Designing a minibinder against a TonB C-terminal domain

The target was a TonB C-terminal domain-containing protein from Sphingomonadales, and the sequence used may represent just one domain of it. The binding site consisted of a strand, a neighbouring helix and the adjoining loops.

Target sequence: MRVLMVLLGLAGAAPATAATTWPEAASGALRAAQAMPRSAVVRHATCVARVRVAVDGNGLITRYDIVKPCAEPILTRSTDELFFKVGQLPPPPARRPASLEIEVRWPPKG

The starting design was an 85-residue minibinder: NEEEPPTPEEALDALEEIYEIAEREGGEEEALRRLRRMRVPGRELQGLRIILFFIIQALEDDDPEEAERLRRAFREALRERRAAQ

Predicted starting complex, target first:
């Protein structure tokens, strides 16, 4: 089965999702699942972790590597928890296995 | 598929190897690194990865009661998944 983003046609010409790239969709899914640990909130801890993530054609997270961890260990731990809890990202382009490097911001924006 | 994902049995073997590494003195960091990079064939094994992650955390936190509780859960879940294969 070959599945790609939006096929052309009237509805596919420029729907709201036409501007969202796969990296943006993946980052949005992760951000939606983030939760600050209370101890990090109390200490006002912040971080931008960088993570290299691999997915299969359905978006299942098959592996990842934290290439830039947080200075605060609790936030690196939260980053690991995030990836294990989410487990699956939006399907990659053409539904082919893919990888990307994502910034995980603590606290999440928004 | 650019590379065949592991079979469930291969993934279960990898999980058990990572668990053994985590139990070695000072093995938590290596176990966590391997846990991040292990390939997962499907969603049904994510629960085992999560339990194993929390075992590693309990060991790093020097919380032996929590570690032992999680070991029991991991062994039970592992046994159930192997029986289902």
């Amino acid at each position: 089965m070959r599945v790609l983003m939006v096929l052309l046609g009237l509805a596919g010409a420029a729907p709201a999702t036409a501007a969202t790239t796969w990296p943006e969709a993946a980052s949005g899914a992760l951000r939606a699942a983030q939760a600050m640990p209370r101890s990090a909130v109390v200490r006002h801890a912040t971080c931008v972790a960088r993570v290299r993530v691999a997915v299969d054609g359905n978006g299942l997270i098959t592996r990842y590597d934290i290439v830039k961890p947080c200075a605060e260990p609790i936030l690196t731990r939260s980053t690991d928890e995030l990836f294990f809890k989410v487990g699956q990202l939006p399907p990659p382009p053409a539904r082919r296995p893919a990888s990307l490097e994502i910034e995980v911001r603590w606290p999440p924006k928004g | 598929n650019e590379e065949e994902p592991p079979t469930p049995e291969e993934a279960l073997d990898a999980l058990e190897e990572i668990y053994e590494i985590a139990e070695r003195e000072g093995g938590e960091e290596e176990a966590l690194r391997r846990l991040r990079r292990m390939r997962v064939p499907g969603r049904e094994l994510q629960g085992l990865r999560i339990i194993l992650f929390f075992i590693i955390q309990a060991l790093e936190d020097d919380d032996p009661e929590e570690a032992e509780r999680l070991r029991r859960a991991f062994r039970e879940a592992l046994r159930e998944r192997r029986a289902a294969q």

All structures and changes in binding described here were computed from modelled interfaces, not measured.

In the starting complex, the binder's R36 and V40 made backbone hydrogen bonds to Y64 and T62 of the target strand. Binder residues L35, R49, I50 and F53 gathered around F84 on the target helix. Salt bridges joined the binder's R36, R37 and D61 to the target's D80, D65 and R77, respectively. Each trial made substitutions in the best design so far and was compared with it.

Trial 1 combined F53L and L59I in the binder's third helix, and it scored above the starting design. Leucine at 53 lay against the target's D80, E81 and F84, as phenylalanine had, so these contacts did not require a ring. Position 59 had no lasting target contact before or after. The binder's E60 gained a salt bridge to target R77 while Q57 lost its hydrogen bond to that arginine, and binder V40 settled against target T62. Neither substitution could be credited alone, and both were carried forward.

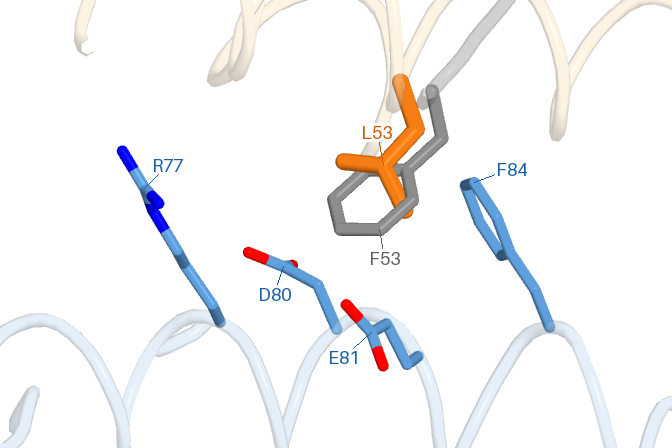
F53L beside target R77, D80, E81 and F84, with the old side chain in gray, the new one in orange and target residues in blue. These views use one predicted model apiece and draw its polar contacts as dashes; only those that persist from model to model count as bonds in the text.

Trial 2 made E2L in the loop at the binder's N terminus and scored below the best design so far. Neither side chain made steady contact with the target. Binder V40 lost both its hydrogen bond and its packing with target T62, but no local contact explained why. E2 stayed.

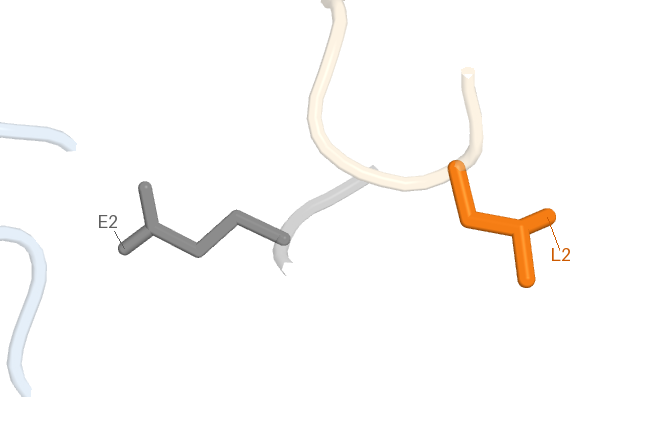
E2L, with the old binder laid onto the new pose and no target residue near enough to draw.

Trial 3 paired F54R with Q57A in the third helix, and the pair scored below the best design so far. F54 had rested against the target's E81, and arginine turned that contact into a salt bridge. Alanine at 57 still touched target R77, while binder V40 lost its backbone hydrogen bond to target T62. Adding a complementary charge thus did not guarantee a better design. Neither substitution was kept.

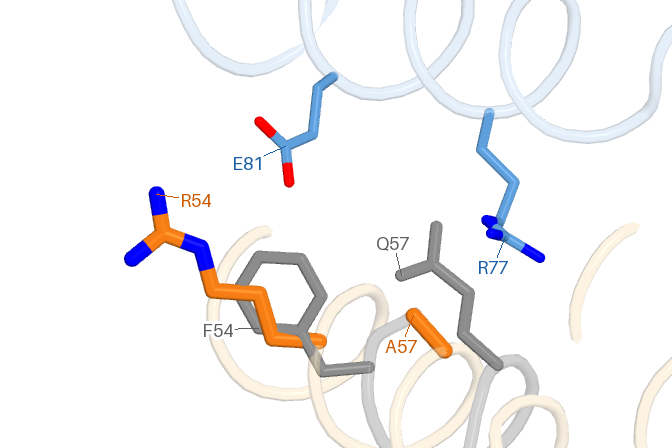
F54R and Q57A with target R77 and E81.

With E2D and L53N, trial 4 scored far below the best design so far. The variant could not be placed reliably on the target, so its contacts were unknown. Binder E2 had made no steady contact, whereas L53 had covered target D80, E81 and F84. A short, polar asparagine would plausibly be a poor neighbour for the F84 ring, though a contribution from E2D could not be excluded. Both were dropped.

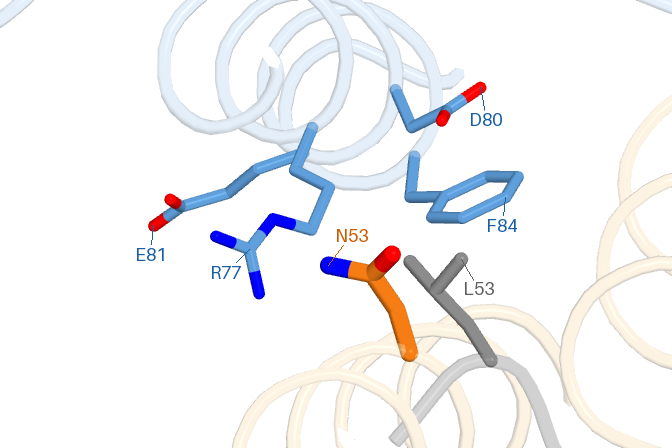
L53N with target R77, D80, E81 and F84.

Trial 5 introduced V40L in the loop between the binder's second and third helices, and it scored far above the best design so far. Like valine, leucine lay against target T62 and made a backbone hydrogen bond to it, but it also reached target L60. Its extra length probably buried more nonpolar surface without disturbing the backbone pairing. Elsewhere, binder R49 gained a hydrogen bond to the backbone of target I61, and binder Q57 took over from F54 against target E81. V40L was carried forward.

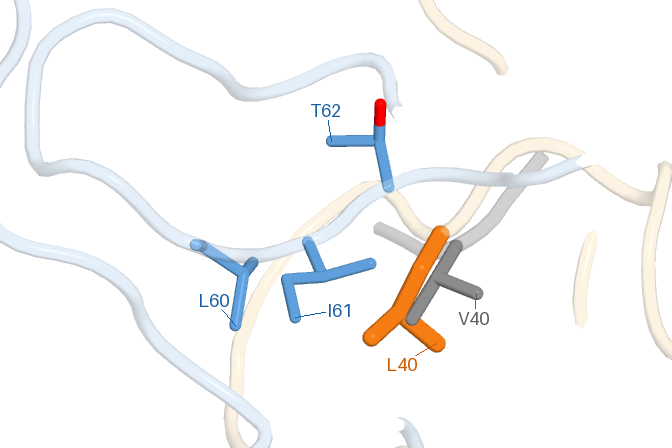
V40L with target L60, I61 and T62.

In trial 6, M38L in the same loop scored far below the new best design. Both methionine and leucine only grazed target T62 and R63. Binder F54 returned to target E81, but L40 lost its packing with target L60 and T62, and binder Q46 lost a hydrogen bond to the backbone of target F84. Replacing flexible methionine with a branched side chain may have shifted the loop. M38 was retained.

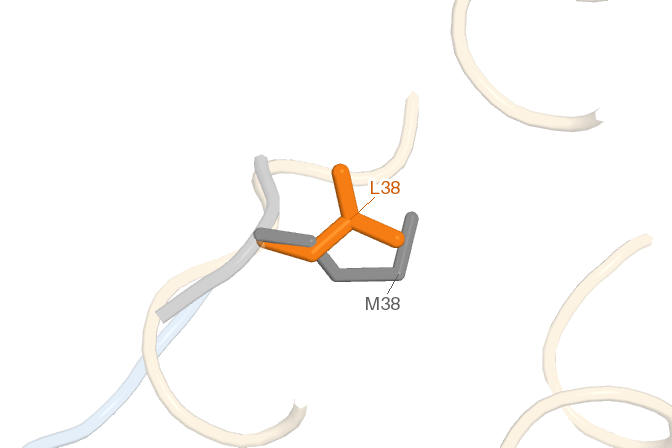
M38L, with no target residue close enough to be shown.

Trial 7 tested E60W in the binder's third helix, and the result scored far below the best design so far. Glutamate had formed a salt bridge with target R77, whereas tryptophan found no steady partner. Binder L40 also came away from target L60 and T62, and binder R49 lost its bond to the backbone of target I61. The missing charge pair was a likely contributor, and the substitution was discarded.

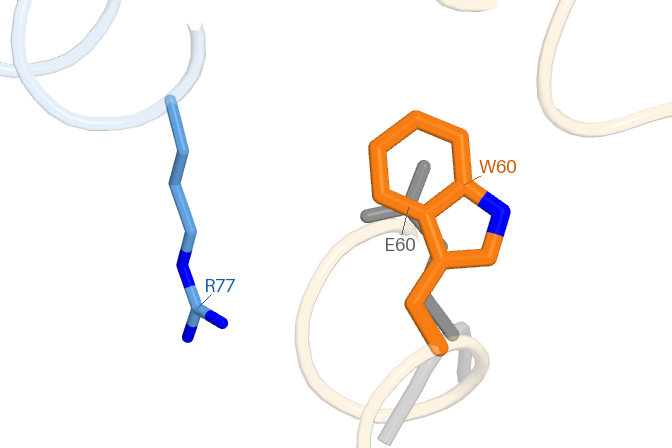
E60W with target R77.

Trial 8, E60M, also scored far below the best design so far. Methionine merely brushed target R77. Binder F54 regained target E81, but binder R39 lost its packing with target R63, and binder L40 lost both its contact with target L60 and its hydrogen bond to T62. That a bulky and a flexible neutral residue both fared badly suggested that the negative charge mattered here. E60 stayed.

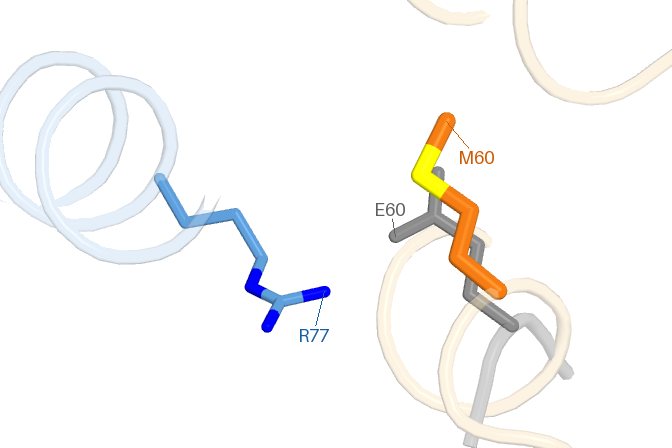
E60M with target R77.

Trial 9 placed R36Y in the binder's second helix and scored far below the best design so far. Arginine had done several jobs: its backbone bonded to target Y64, its side chain lay along Y64 and I66, and its charged tip paired with target D80. The tyrosine variant gave no dependable model of the complex. A ring can supply packing surface, but it presumably could not replace the salt bridge. R36 was kept.

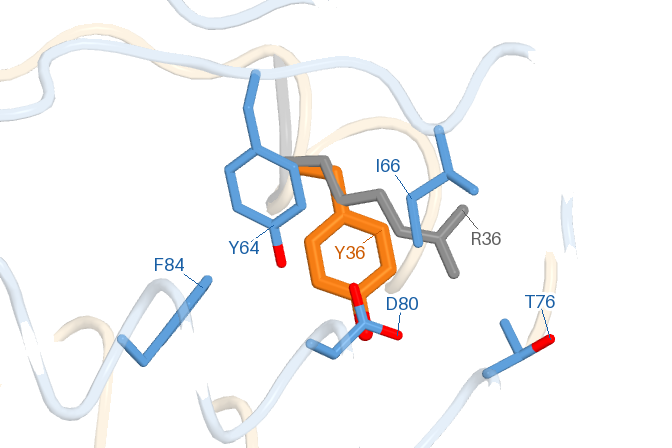
R36Y, with the variant laid onto the earlier design's pose beside target Y64, I66, T76, D80 and F84.

The substitution in trial 10 was L32H, also in the second helix, and it scored far below the best design so far. Leucine by then made only marginal contact with target D80, as did histidine, and binder Q57 lost its contact with target E81. These small changes did not account for so large a drop. Leucine, which may have supported the binder's own fold, remained.

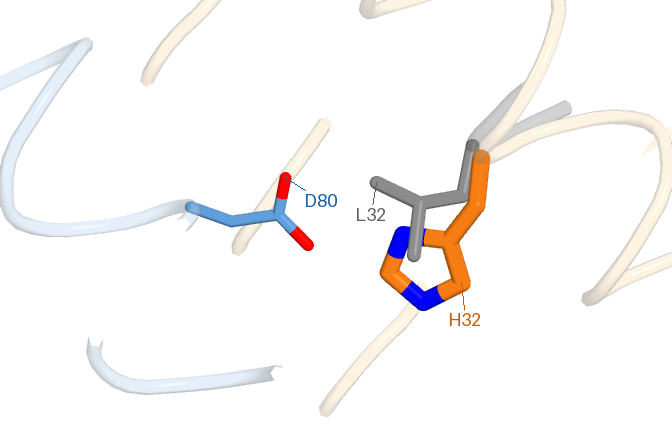
L32H with target D80.

Trial 11 joined I50W to L53M in the third helix, and together they scored far below the best design so far. Tryptophan kept isoleucine's contact with target F84, added a hydrogen bond to its backbone and reached target K85. Methionine kept the same partners as L53. However, binder L40, Q46 and Q57 lost their respective contacts with target L60, the F84 backbone and E81. The added bulk may have gained local contacts by displacing others, but the two effects were not separated, and neither substitution was adopted.

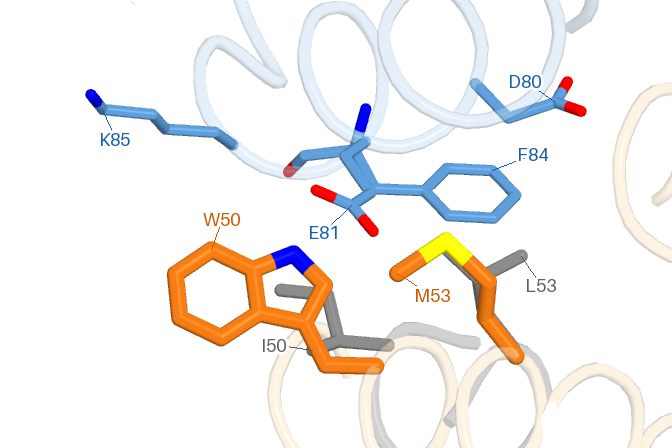
I50W and L53M with target D80, E81, F84 and K85.

Trial 12 made R36V, which scored far below the best design so far. No trustworthy binding arrangement emerged. Short, uncharged valine probably could not span target Y64 and I66 as arginine had, and it could form no salt bridge with target D80. Arginine again stayed.

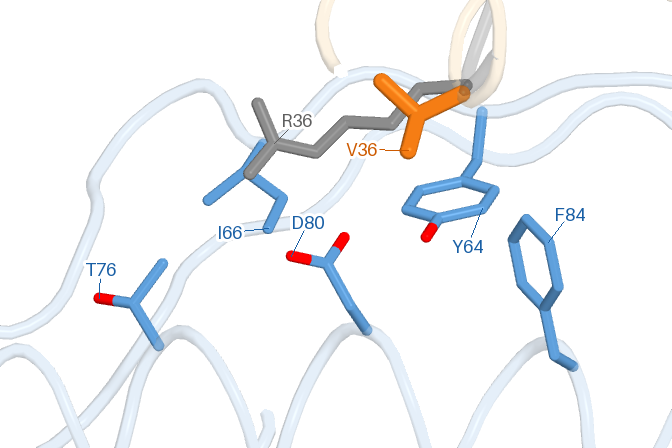
R36V, with the variant superposed on the earlier design's pose beside target Y64, I66, T76, D80 and F84.

For trial 13, L35Y in the second helix was combined with F54K in the third, and the variant scored far below the best design so far. Its position on the target was uncertain. Binder L35 had sat against target F84, while F54 no longer had a steady target contact. Tyrosine may have crowded the cluster around F84, or lysine may have disturbed the binder's own packing. Both were set aside.

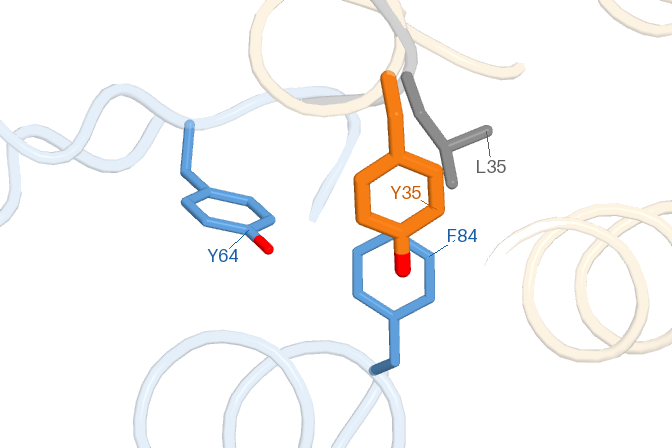
L35Y, with the variant laid onto the earlier design's pose beside target Y64 and F84.

Trial 14 brought together R36T and Q46V and scored far below the best design so far. Once more the complex could not be modelled with confidence. Threonine lacked the reach and charge that arginine had offered target D80, and valine lacked glutamine's amide at a position that had hydrogen-bonded to the backbone of target F84. The result fitted the other substitutions at 36, although Q46V might have contributed. Neither was retained.

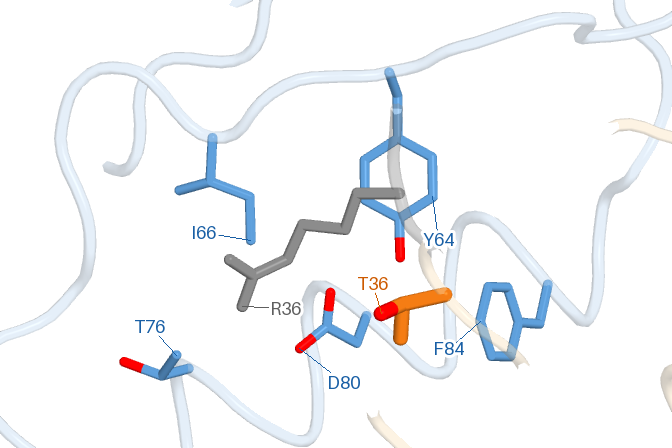
R36T with target Y64, I66, T76, D80 and F84.

In trial 15, L53K scored below the best design so far. Lysine still lay against target D80 and F84, but it lost E81 and formed a salt bridge with neither acid. Binder I50 also lost target F84, and binder Q57 lost target E81. Despite the nearby negative charges, this position seemed to favor nonpolar packing, which lysine's long hydrocarbon stem could partly supply. L53 stayed.

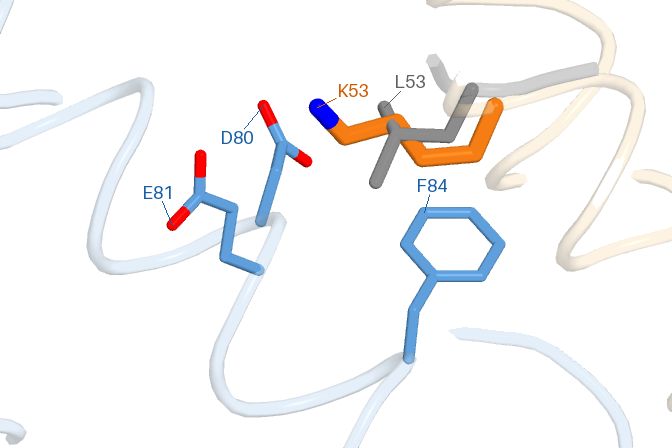
L53K with target D80, E81 and F84.

Trial 16 returned to the binder's N terminus with E2W and scored far below the best design so far. Where glutamate had no steady partner, tryptophan reached target P97, outside the main site. Meanwhile binder L40 and Q57 lost their contacts with target L60 and E81. The peripheral contact may have come at the expense of the main interface, and the substitution was rejected.

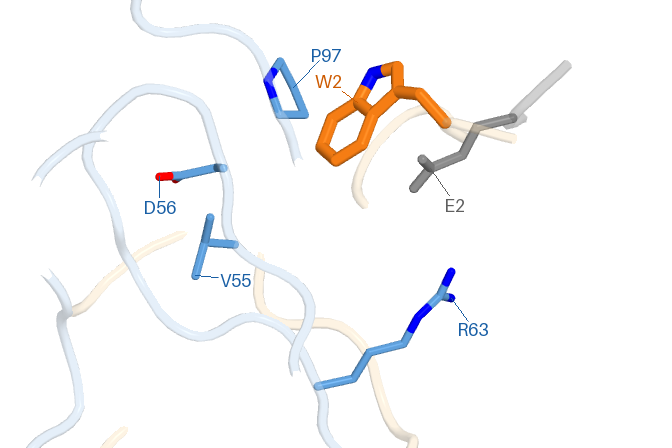
E2W with target V55, D56, R63 and P97.

Trial 17, L32G, scored far below the best design so far. Leucine had only skimmed target D80, yet with glycine the binder had no reliable placement. Glycine removes the side chain and tends to destabilize helices. Taken with L32H, this suggested that leucine helped hold the second helix in position, and L32 was kept.

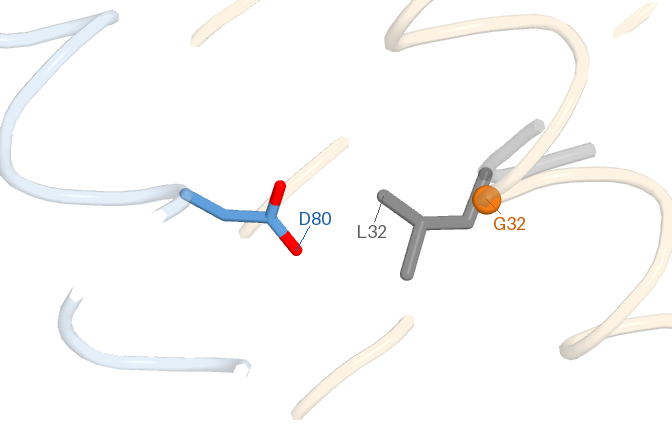
L32G with target D80.

Trial 18 made G42S in the loop just before the third helix, and it scored above the best design so far. Glycine and serine both made only glancing contact with target L60, so the contacts did not explain the gain. Serine restricts the backbone more than glycine does and may have steadied the loop. The substitution was kept.

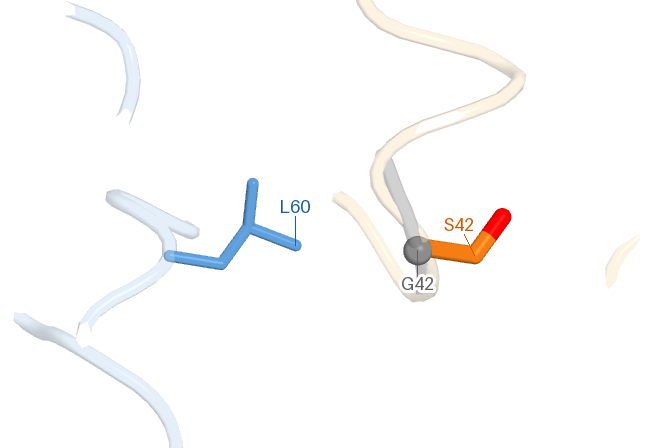
G42S with target L60.

The best design overall carried V40L, G42S, F53L and L59I. It scored far above the starting design, and its interface was predicted with confidence.

Final sequence: NEEEPPTPEEALDALEEIYEIAEREGGEEEALRRLRRMRLPSRELQGLRIILLFIIQAIEDDDPEEAERLRRAFREALRERRAAQ

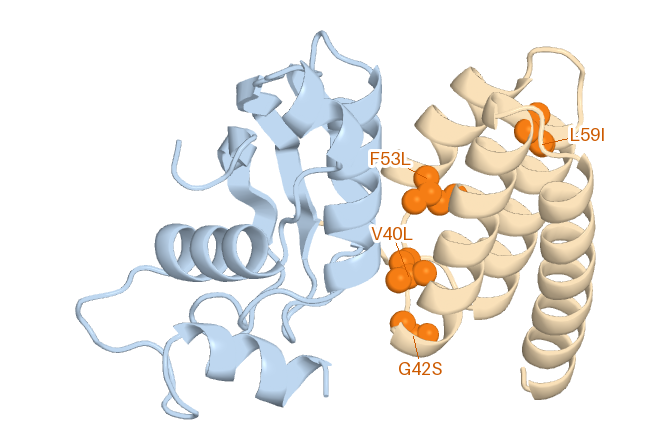
The whole final complex, with the target in pale blue, the binder in pale orange and side chains that differ from the start as orange spheres.

Along the target strand, the predictions favored backbone hydrogen bonds from binder positions 36 and 40, reinforced by side chains of suitable reach. Arginine at 36 covered target Y64 and I66 and paired with D80, while leucine at 40 reached target L60 as well as T62. On the target helix, they favored moderately sized aliphatic side chains around F84, supplied by binder L35, I50 and L53, and a negative charge at binder position 60 facing target R77. Polar links completed the modelled interface, although none was tested alone: binder R37 to target D65, R43 to Q88, Q46 to the F84 backbone, R49 to the I61 and T62 backbones, Q57 to E81, and D61 to R77.

The predictions also favored binder E2, L32, M38 and S42, even though these had little or no contact with the target. They argued against removing the charge at 36 or 60 and against placing lysine at 53. Less certainly, because the substitutions came in pairs, they disfavored asparagine at 53 and large aromatic residues at 35 or 50. In general, they favored extending the existing interface over adding a new contact at the cost of those that anchored it.